Engineer: The target is a DUF4259 domain-containing protein from Phragmitibacter flavus: MLIFLQKRRLSRSSVKNMGAWGTRSFENDQAMDWLDGFRDAPSERFITATLSDPCDSADSDPEGAIAAGEVVSYLCGIPPEVPHDELKGLPWISISPFLRRDAARALNRVMNSSWLRSSWEETELLDAWIAEITDLQRRLTKQ

The starting design is a 75-residue minibinder: SKEEAMKEFKELARAFIKAGNFTAAYYVQKAFKSKLSSEDAKKVLRELYEEIKKEPGPDKEEFLDVIEYLIKKLN

This is the structural model for those sequences.
Amino acid sequence: MLIFLQKRRLSRSSVKNMGAWGTRSFENDQAMDWLDGFRDAPSERFITATLSDPCDSADSDPEGAIAAGEVVSYLCGIPPEVPHDELKGLPWISISPFLRRDAARALNRVMNSSWLRSSWEETELLDAWIAEITDLQRRLTKQ
Amino acid sequence: SKEEAMKEFKELARAFIKAGNFTAAYYVQKAFKSKLSSEDAKKVLRELYEEIKKEPGPDKEEFLDVIEYLIKKLN
């Protein structure tokens, strides 16, 4: 337990202003803030607004985009092997047949070309973070 | 007019598909159901399909697949 906590503290330099305690999709303040916003007024538009600009502008939210991808995966009934407790009781909404594709495209950009990727590159945890995003992409593209 | 609606539909669908915002393209089609018959909407989408088919790009096959899905949803 102590070694695990020390590894989480070593990754904090990657997202100094947002606070992170691990590499899983909701183990950071920005993803939790995004999720709170979604729960307050659930809508597909809230999801697509985040996914349409995941990492290219000053107002983009790559951690929010990852959270949005997890919500899409959850609404489609394809959770990860280890569930995200943060999504328990998530309100159901109707989503377009293309939202999974939109999410997968956004996550590919976050994983390959975002400042968030650059931050994880400075840590020993990059591979763990990539594994989380790759698993999410697999779930979003699963037939 | 019908001609104006067909032009507007094509422009919006092309823009959203090329941007990779397929959910927006889907809702554009639904919004135009009140302005265009299924046959006119299919004609526009088939024209867009042939135009995109002729263009190079790494995402071309995905764009064409999306257009085919949109046509199928019209009938």
């Amino acid at each position: 337990m102590l070694i695990f906590l020390q590894k989480r503290r070593l990754s904090r330099s990657s997202v100094k202003n947002m606070g992170a305690w691990g590499t899983r999709s909701f183990e950071n303040d920005q993803a939790m803030d995004w999720l709170d916003g979604f729960r307050d007024a659930p809508s597909e538009r809230f999801i697509t607004a985040t996914l349409s600009d995941p990492c290219d502008s000053a107002d983009s939210d790559p951690e929010g985009a990852i959270a949005a991808g997890e919500v899409v995966s959850y609404l489609c009934g394809i959770p990860p092997e280890v569930p995200h407790d943060e999504l328990k009781g998530l309100p159901w909404i109707s989503i377009s047949p293309f939202l999974r594709r939109d999410a997968a495209r956004a996550l590919n950009r976050v994983m390959n070309s975002s400042w968030l990727r650059s931050s994880w590159e400075e840590t020993e945890l990059l591979d763990a973070w990539i594994a989380e995003i790759t698993d999410l992409q697999r779930r979003l593209t699963k037939q | 007019s019908k001609e104006e609606a067909m032009k507007e539909f094509k422009e919006l669908a092309r823009a959203f598909i090329k941007a990779g915002n397929f959910t927006a393209a889907y809702y554009v089609q639904k919004a135009f159901k009140s302005k265009l018959s299924s046959e006119d909407a299919k004609k526009v989408l088939r024209e867009l399909y042939e135009e995109i088919k002729k263009e190079p790009g790494p995402d071309k096959e995905e764009f064409l697949d999306v257009i085919e899905y949109l046509i199928k949803k019209l009938n």

Where do they meet?

Analyst: Binder helices 2 and 4 surround the target's Ser96, Pro97 and Phe98. The target's Glu44, Arg45 and Thr48 flank that patch, as do its Arg101, Asp102 and Arg105. All structures and effects on binding are computed predictions, not measurements.

Engineer: What does T23I do in helix 2?

Analyst: Predicted affinity decreases sharply. Binder Thr23 hydrogen-bonds to the target's Ser96, Asp102 and Leu99 backbone. Isoleucine has no hydroxyl to offer these polar partners, which may be why the binder can no longer be placed reliably.

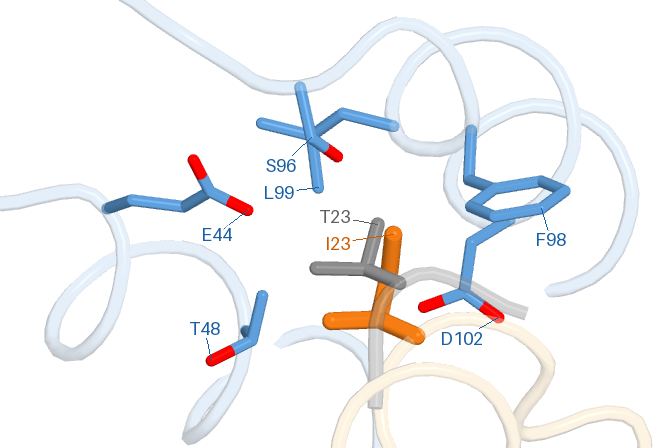
T23I near target Ser96, Leu99 and Asp102, with the old side chain gray, the new one orange and target residues blue. Each close-up shows one of several predicted models, with close polar atoms joined by dashes; a bond that most other predictions lack is treated as absent in the text.

Engineer: And A5D in helix 1?

Analyst: Predicted affinity is essentially unchanged. Neither alanine nor aspartate keeps contact with the target here, and the starting sequence remains the working design.

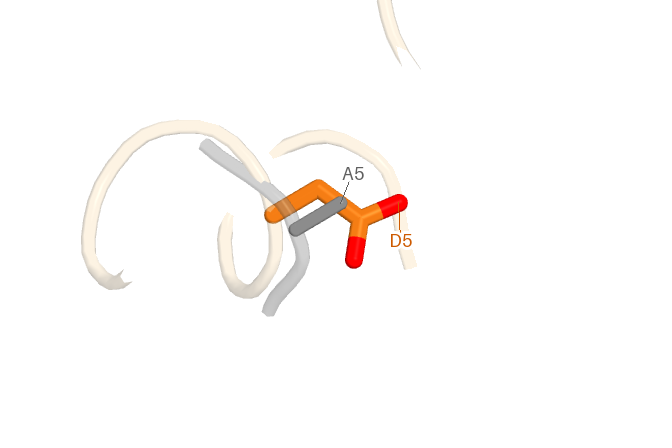
A5D, with no target residue close enough to draw.

Engineer: What about D40E/D59E, in helices 3 and 4?

Analyst: There is a large decrease in predicted affinity, and the binding arrangement becomes uncertain. Binder Asp40 has no lasting target contact, whereas Asp59 forms a salt bridge with target Arg105. A longer acid might suit that bridge less well, but this candidate cannot separate the substitutions.

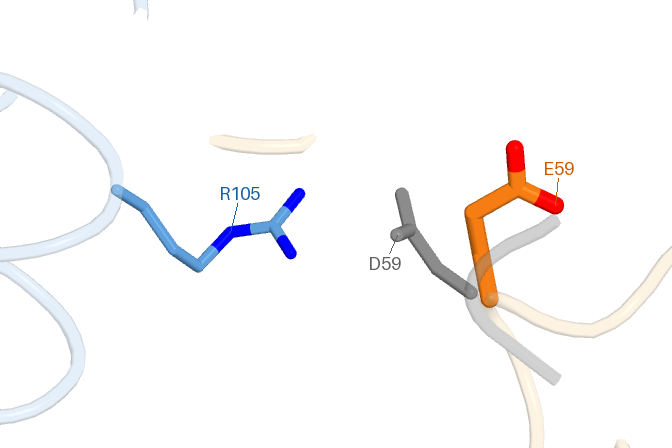
D59E laid onto the earlier pose, beside target Arg105.

Engineer: How does Y26F fare in helix 2?

Analyst: Predicted affinity decreases. Both rings rest against the target's Ser96, Pro97 and Phe98, so the contacts don't explain why tyrosine's hydroxyl is favored.

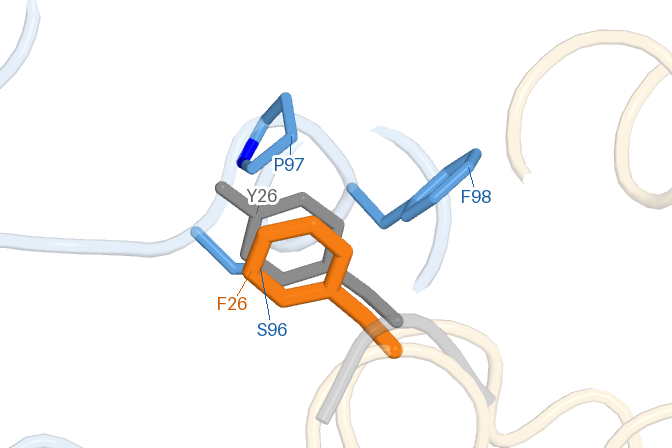
Y26F beside target Ser96, Pro97 and Phe98.

Engineer: And N21Q, in the loop before helix 2?

Analyst: Predicted affinity increases, and N21Q enters the working design. Glutamine carries the same amide on a longer side chain. Like asparagine, it only grazes target Ser52 and Asp102, leaving the gain unexplained.

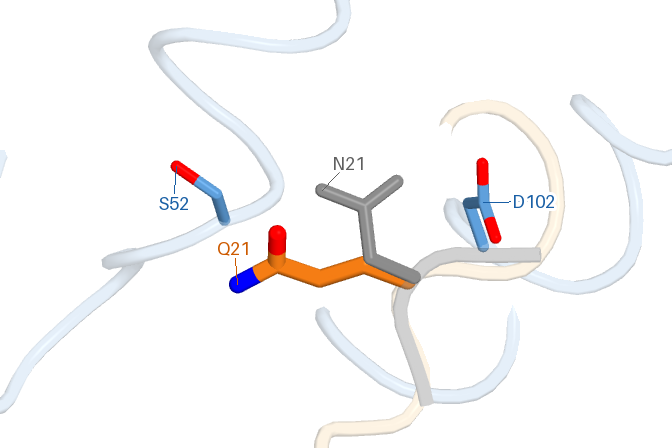
N21Q near target Ser52 and Asp102.

Engineer: What happens next door with F22W?

Analyst: Predicted affinity decreases steeply. Binder Phe22 nestles against target Phe98, Arg101 and Arg105 while its backbone hydrogen-bonds to Asp102. Tryptophan yields no dependable complex, perhaps because its double ring is too bulky for that space.

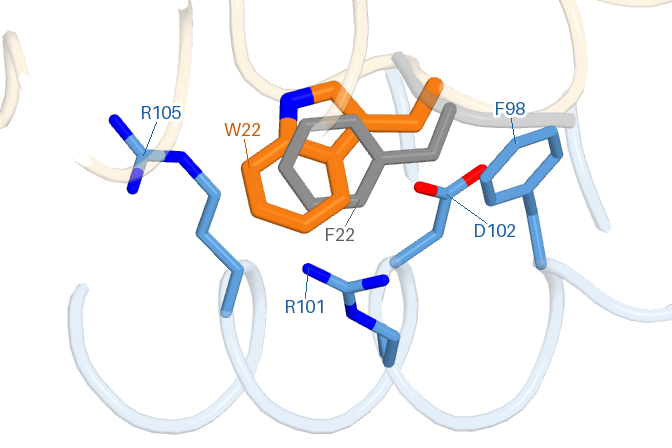
F22W among target Phe98, Arg101, Asp102 and Arg105.

Engineer: What about Q21M/Y27E, in the loop and helix 2?

Analyst: The pair greatly decreases predicted affinity and leaves the binder's placement in doubt. Binder Gln21 is peripheral, but Tyr27 lies against target Glu44 and Ser96, hydrogen-bonding to the former. A glutamate there could repel Glu44, though the methionine may also contribute.

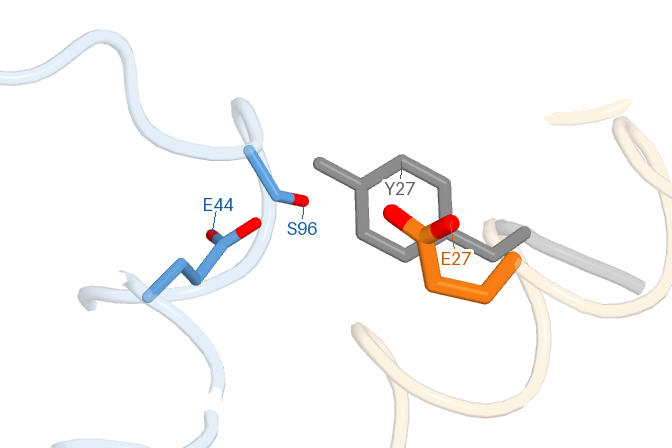
Y27E near target Glu44 and Ser96.

Engineer: And Y27H?

Analyst: Predicted affinity decreases. Histidine hydrogen-bonds to target Glu44 and Ser96 but lacks tyrosine's packing, and binder Thr23 loses its hydrogen bond and packing with Ser96. The position seems to favor a larger ring along with a hydrogen-bond donor.

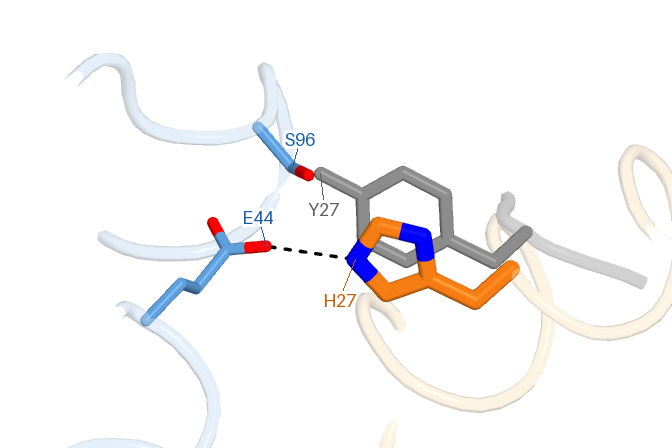
Y27H beside target Glu44 and Ser96.

Engineer: What does D59E do alone?

Analyst: It decreases predicted affinity. The salt bridge to target Arg105 survives, so charge alone cannot account for the result. The shorter, less flexible aspartate may hold that bridge more favorably.

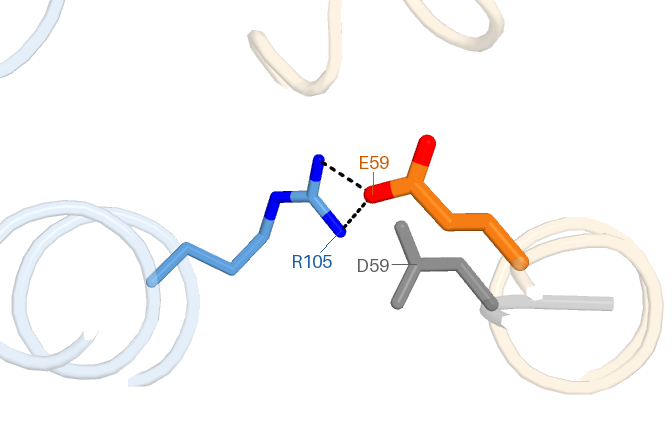
D59E beside target Arg105.

Engineer: How about A24E/Y69G, in helices 2 and 4?

Analyst: Predicted affinity increases, and both substitutions are carried forward. Binder Ala24 has no regular target partner, while Glu24 brushes target Arg45 and Thr48. Glycine gives up binder Tyr69's packing on target Pro97 and Phe98, keeping only a glancing contact with Phe98. Attraction to Arg45 might help, as might removing a bulky ring, but neither substitution can be credited alone.

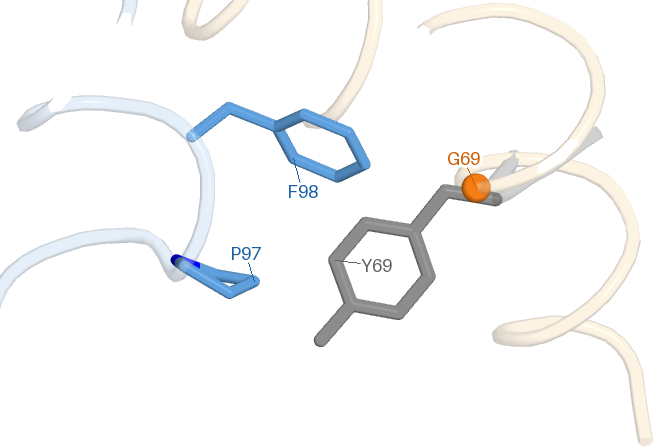
Y69G near target Pro97 and Phe98.

Engineer: What comes of E62Q/F63Y in helix 4?

Analyst: A large decrease in predicted affinity, with no trustworthy bound structure. Binder Glu62 lies against target Arg105 and forms a salt bridge with it, while Phe63 scarcely reaches that arginine. Neutralizing the acid is a plausible cause, although the added tyrosine hydroxyl could matter too.

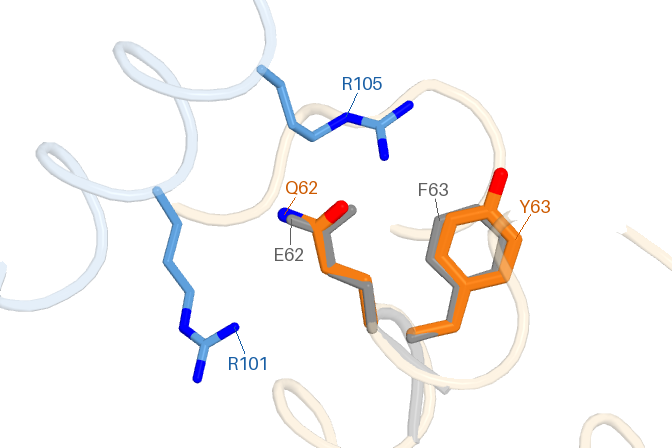
E62Q/F63Y laid onto the earlier pose, near target Arg101 and Arg105.

Engineer: And D59Y/V66Q, along the same helix?

Analyst: Predicted affinity decreases severely, and where the binder sits becomes unclear. Tyrosine cannot replace binder Asp59's salt bridge to target Arg105, and glutamine puts a polar amide where binder Val66 meets target Phe98 and Arg101. Either could be costly.

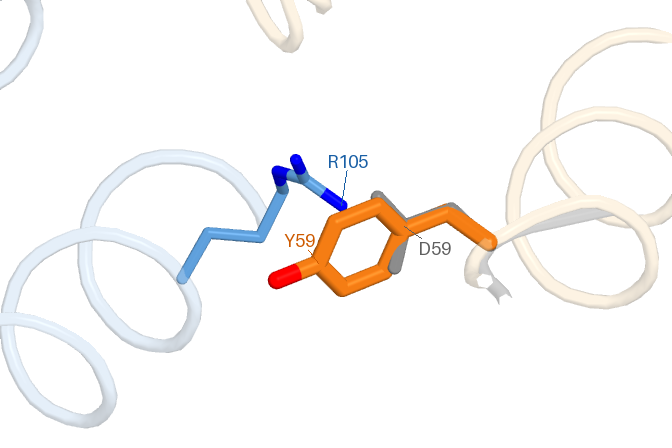
D59Y laid onto the earlier pose, beside target Arg105.

Engineer: What about K73E, near the end of helix 4?

Analyst: This increases predicted affinity and joins the working design. Binder Lys73 leans on target Pro97, whereas Glu73 reaches both Pro97 and Phe98, although binder Tyr27 stops packing against target Ser96. Broader coverage of the nonpolar patch may explain the gain, since the glutamate forms no salt bridge with the target.

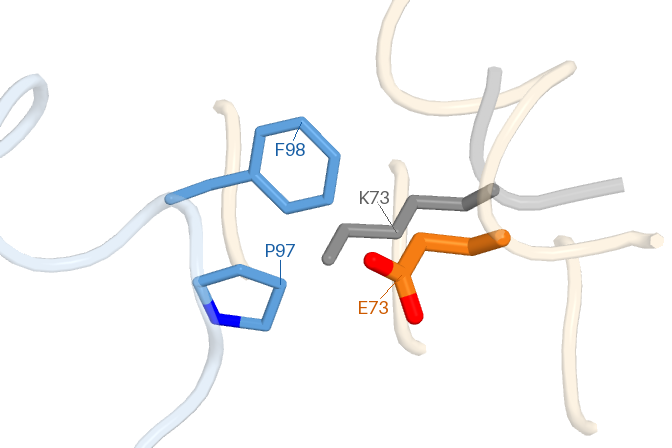
K73E beside target Pro97 and Phe98.

Engineer: How does T23I fare in this working design?

Analyst: Predicted affinity again decreases sharply. Isoleucine keeps the packing on target Thr48 and Ser96, and its backbone still bonds to Asp102. The side-chain hydrogen bonds to target Ser96, Asp102 and the Leu99 backbone disappear, suggesting that packing cannot stand in for threonine's hydroxyl.

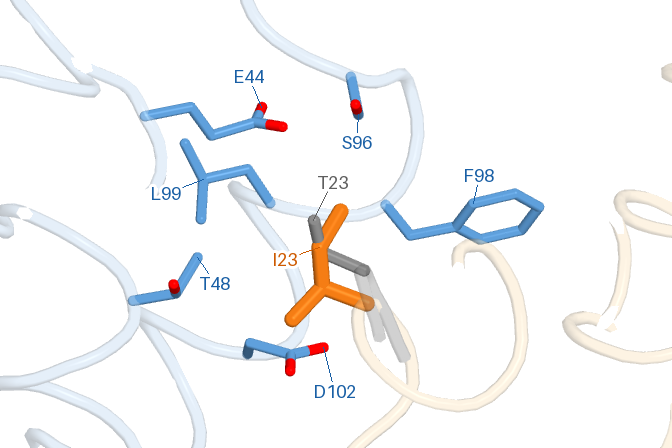
T23I among target Thr48, Ser96, Leu99 and Asp102.

Engineer: And D65S in helix 4?

Analyst: Predicted affinity decreases. Serine hydrogen-bonds to target Arg101, which binder Asp65 only skims, and binder Tyr27 regains its packing on target Ser96. However, binder Phe22 loses its packing on target Phe98, and binder Glu62 its salt bridge to Arg101. Those losses appear to outweigh the gains.

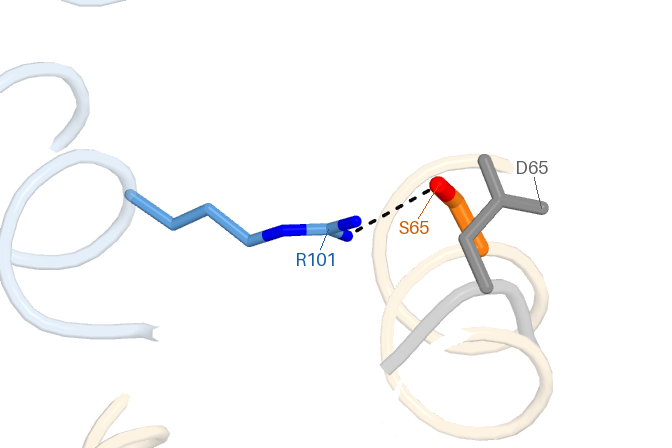
D65S beside target Arg101.

Engineer: What does E24D/L70D do, in helices 2 and 4?

Analyst: It greatly decreases predicted affinity, and no convincing complex emerges. In the working design, Glu24 now forms a salt bridge with target Arg45, and binder Leu70 sits against target Phe98. The shorter acid may fall short of the arginine, while a charge probably suits the phenyl ring poorly. Their separate effects are unknown.

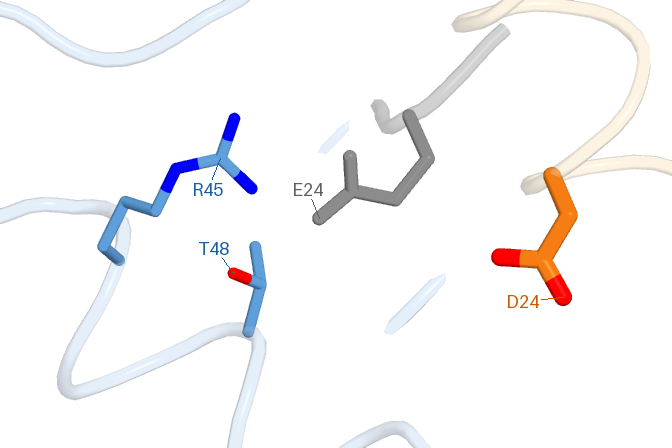
E24D laid onto the earlier pose, near target Arg45 and Thr48.

Engineer: What about G20K, in the loop before helix 2?

Analyst: Predicted affinity decreases by a wide margin. Binder Gly20 lightly touches target Asp102 and Arg105. Lysine packs against Arg105 and bonds to it through the binder backbone, but binder Phe22 loses its packing on that arginine and Asp59 its salt bridge. Binder Thr23 also loses its bond to the target's Leu99 backbone. A long, positive side chain seems to unsettle the surrounding network.

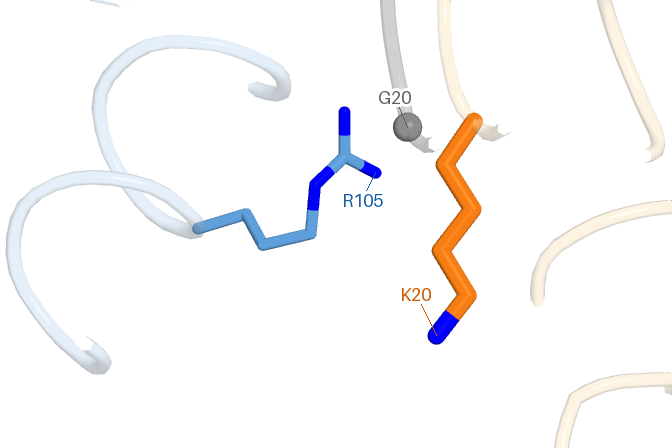
G20K beside target Arg105.

Engineer: And V66Q by itself?

Analyst: The decrease in predicted affinity is large. Glutamine touches target Phe98 and Arg101 just as valine does, so the contacts give no explanation. Burying a polar amide in place of a compact hydrophobic group may be the cost.

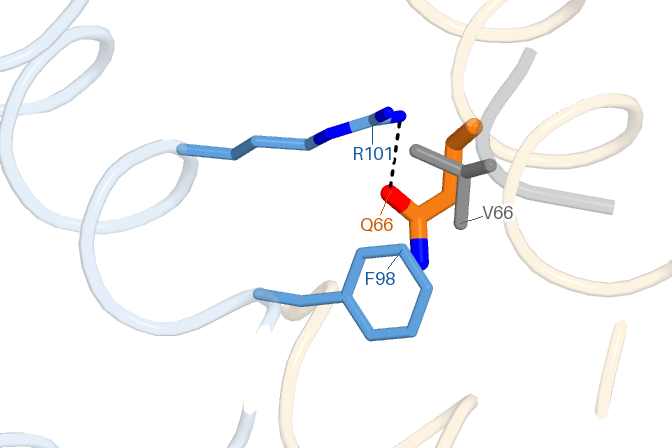
V66Q beside target Phe98 and Arg101.

Engineer: Which design comes out best?

Analyst: The one carrying N21Q/A24E/Y69G/K73E, with a confidently modelled interface and predicted affinity far above the start: SKEEAMKEFKELARAFIKAGQFTEAYYVQKAFKSKLSSEDAKKVLRELYEEIKKEPGPDKEEFLDVIEGLIKELN

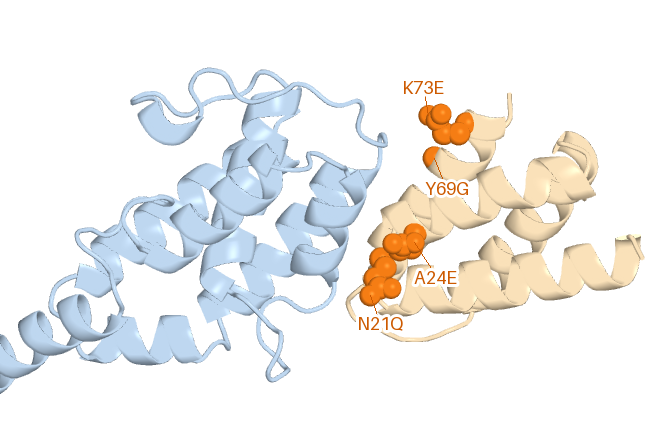
The final complex, with the target pale blue, the binder pale orange and side chains that differ from the start as orange spheres.

Engineer: So what does this target want from a binder?

Analyst: The predictions favor nonpolar cover around target Pro97 and Phe98, supplied by binder Phe22, Tyr26, Val66 and Leu70, with Glu73 packing alongside. They favor a small hydroxyl side chain at binder position 23, bonding to target Ser96, Leu99 and Asp102, and a tyrosine at 27 facing target Glu44. Around that core they prefer acids of suitable length: binder Glu24 for target Arg45, Asp59 for Arg105, and Glu62 for Arg101 and Arg105. In the binder's loop, they favor glycine at 20 and glutamine at 21.

They disfavor removing the binder's hydroxyls at 23 or 26, enlarging the ring at 22, shrinking the one at 27, lengthening the acid at 59, or placing lysine at 20, serine at 65 or a polar amide at 66. Neutralizing 62, shortening 24 and putting acids at 27 or 70 also look unfavorable, though that evidence comes only from paired substitutions.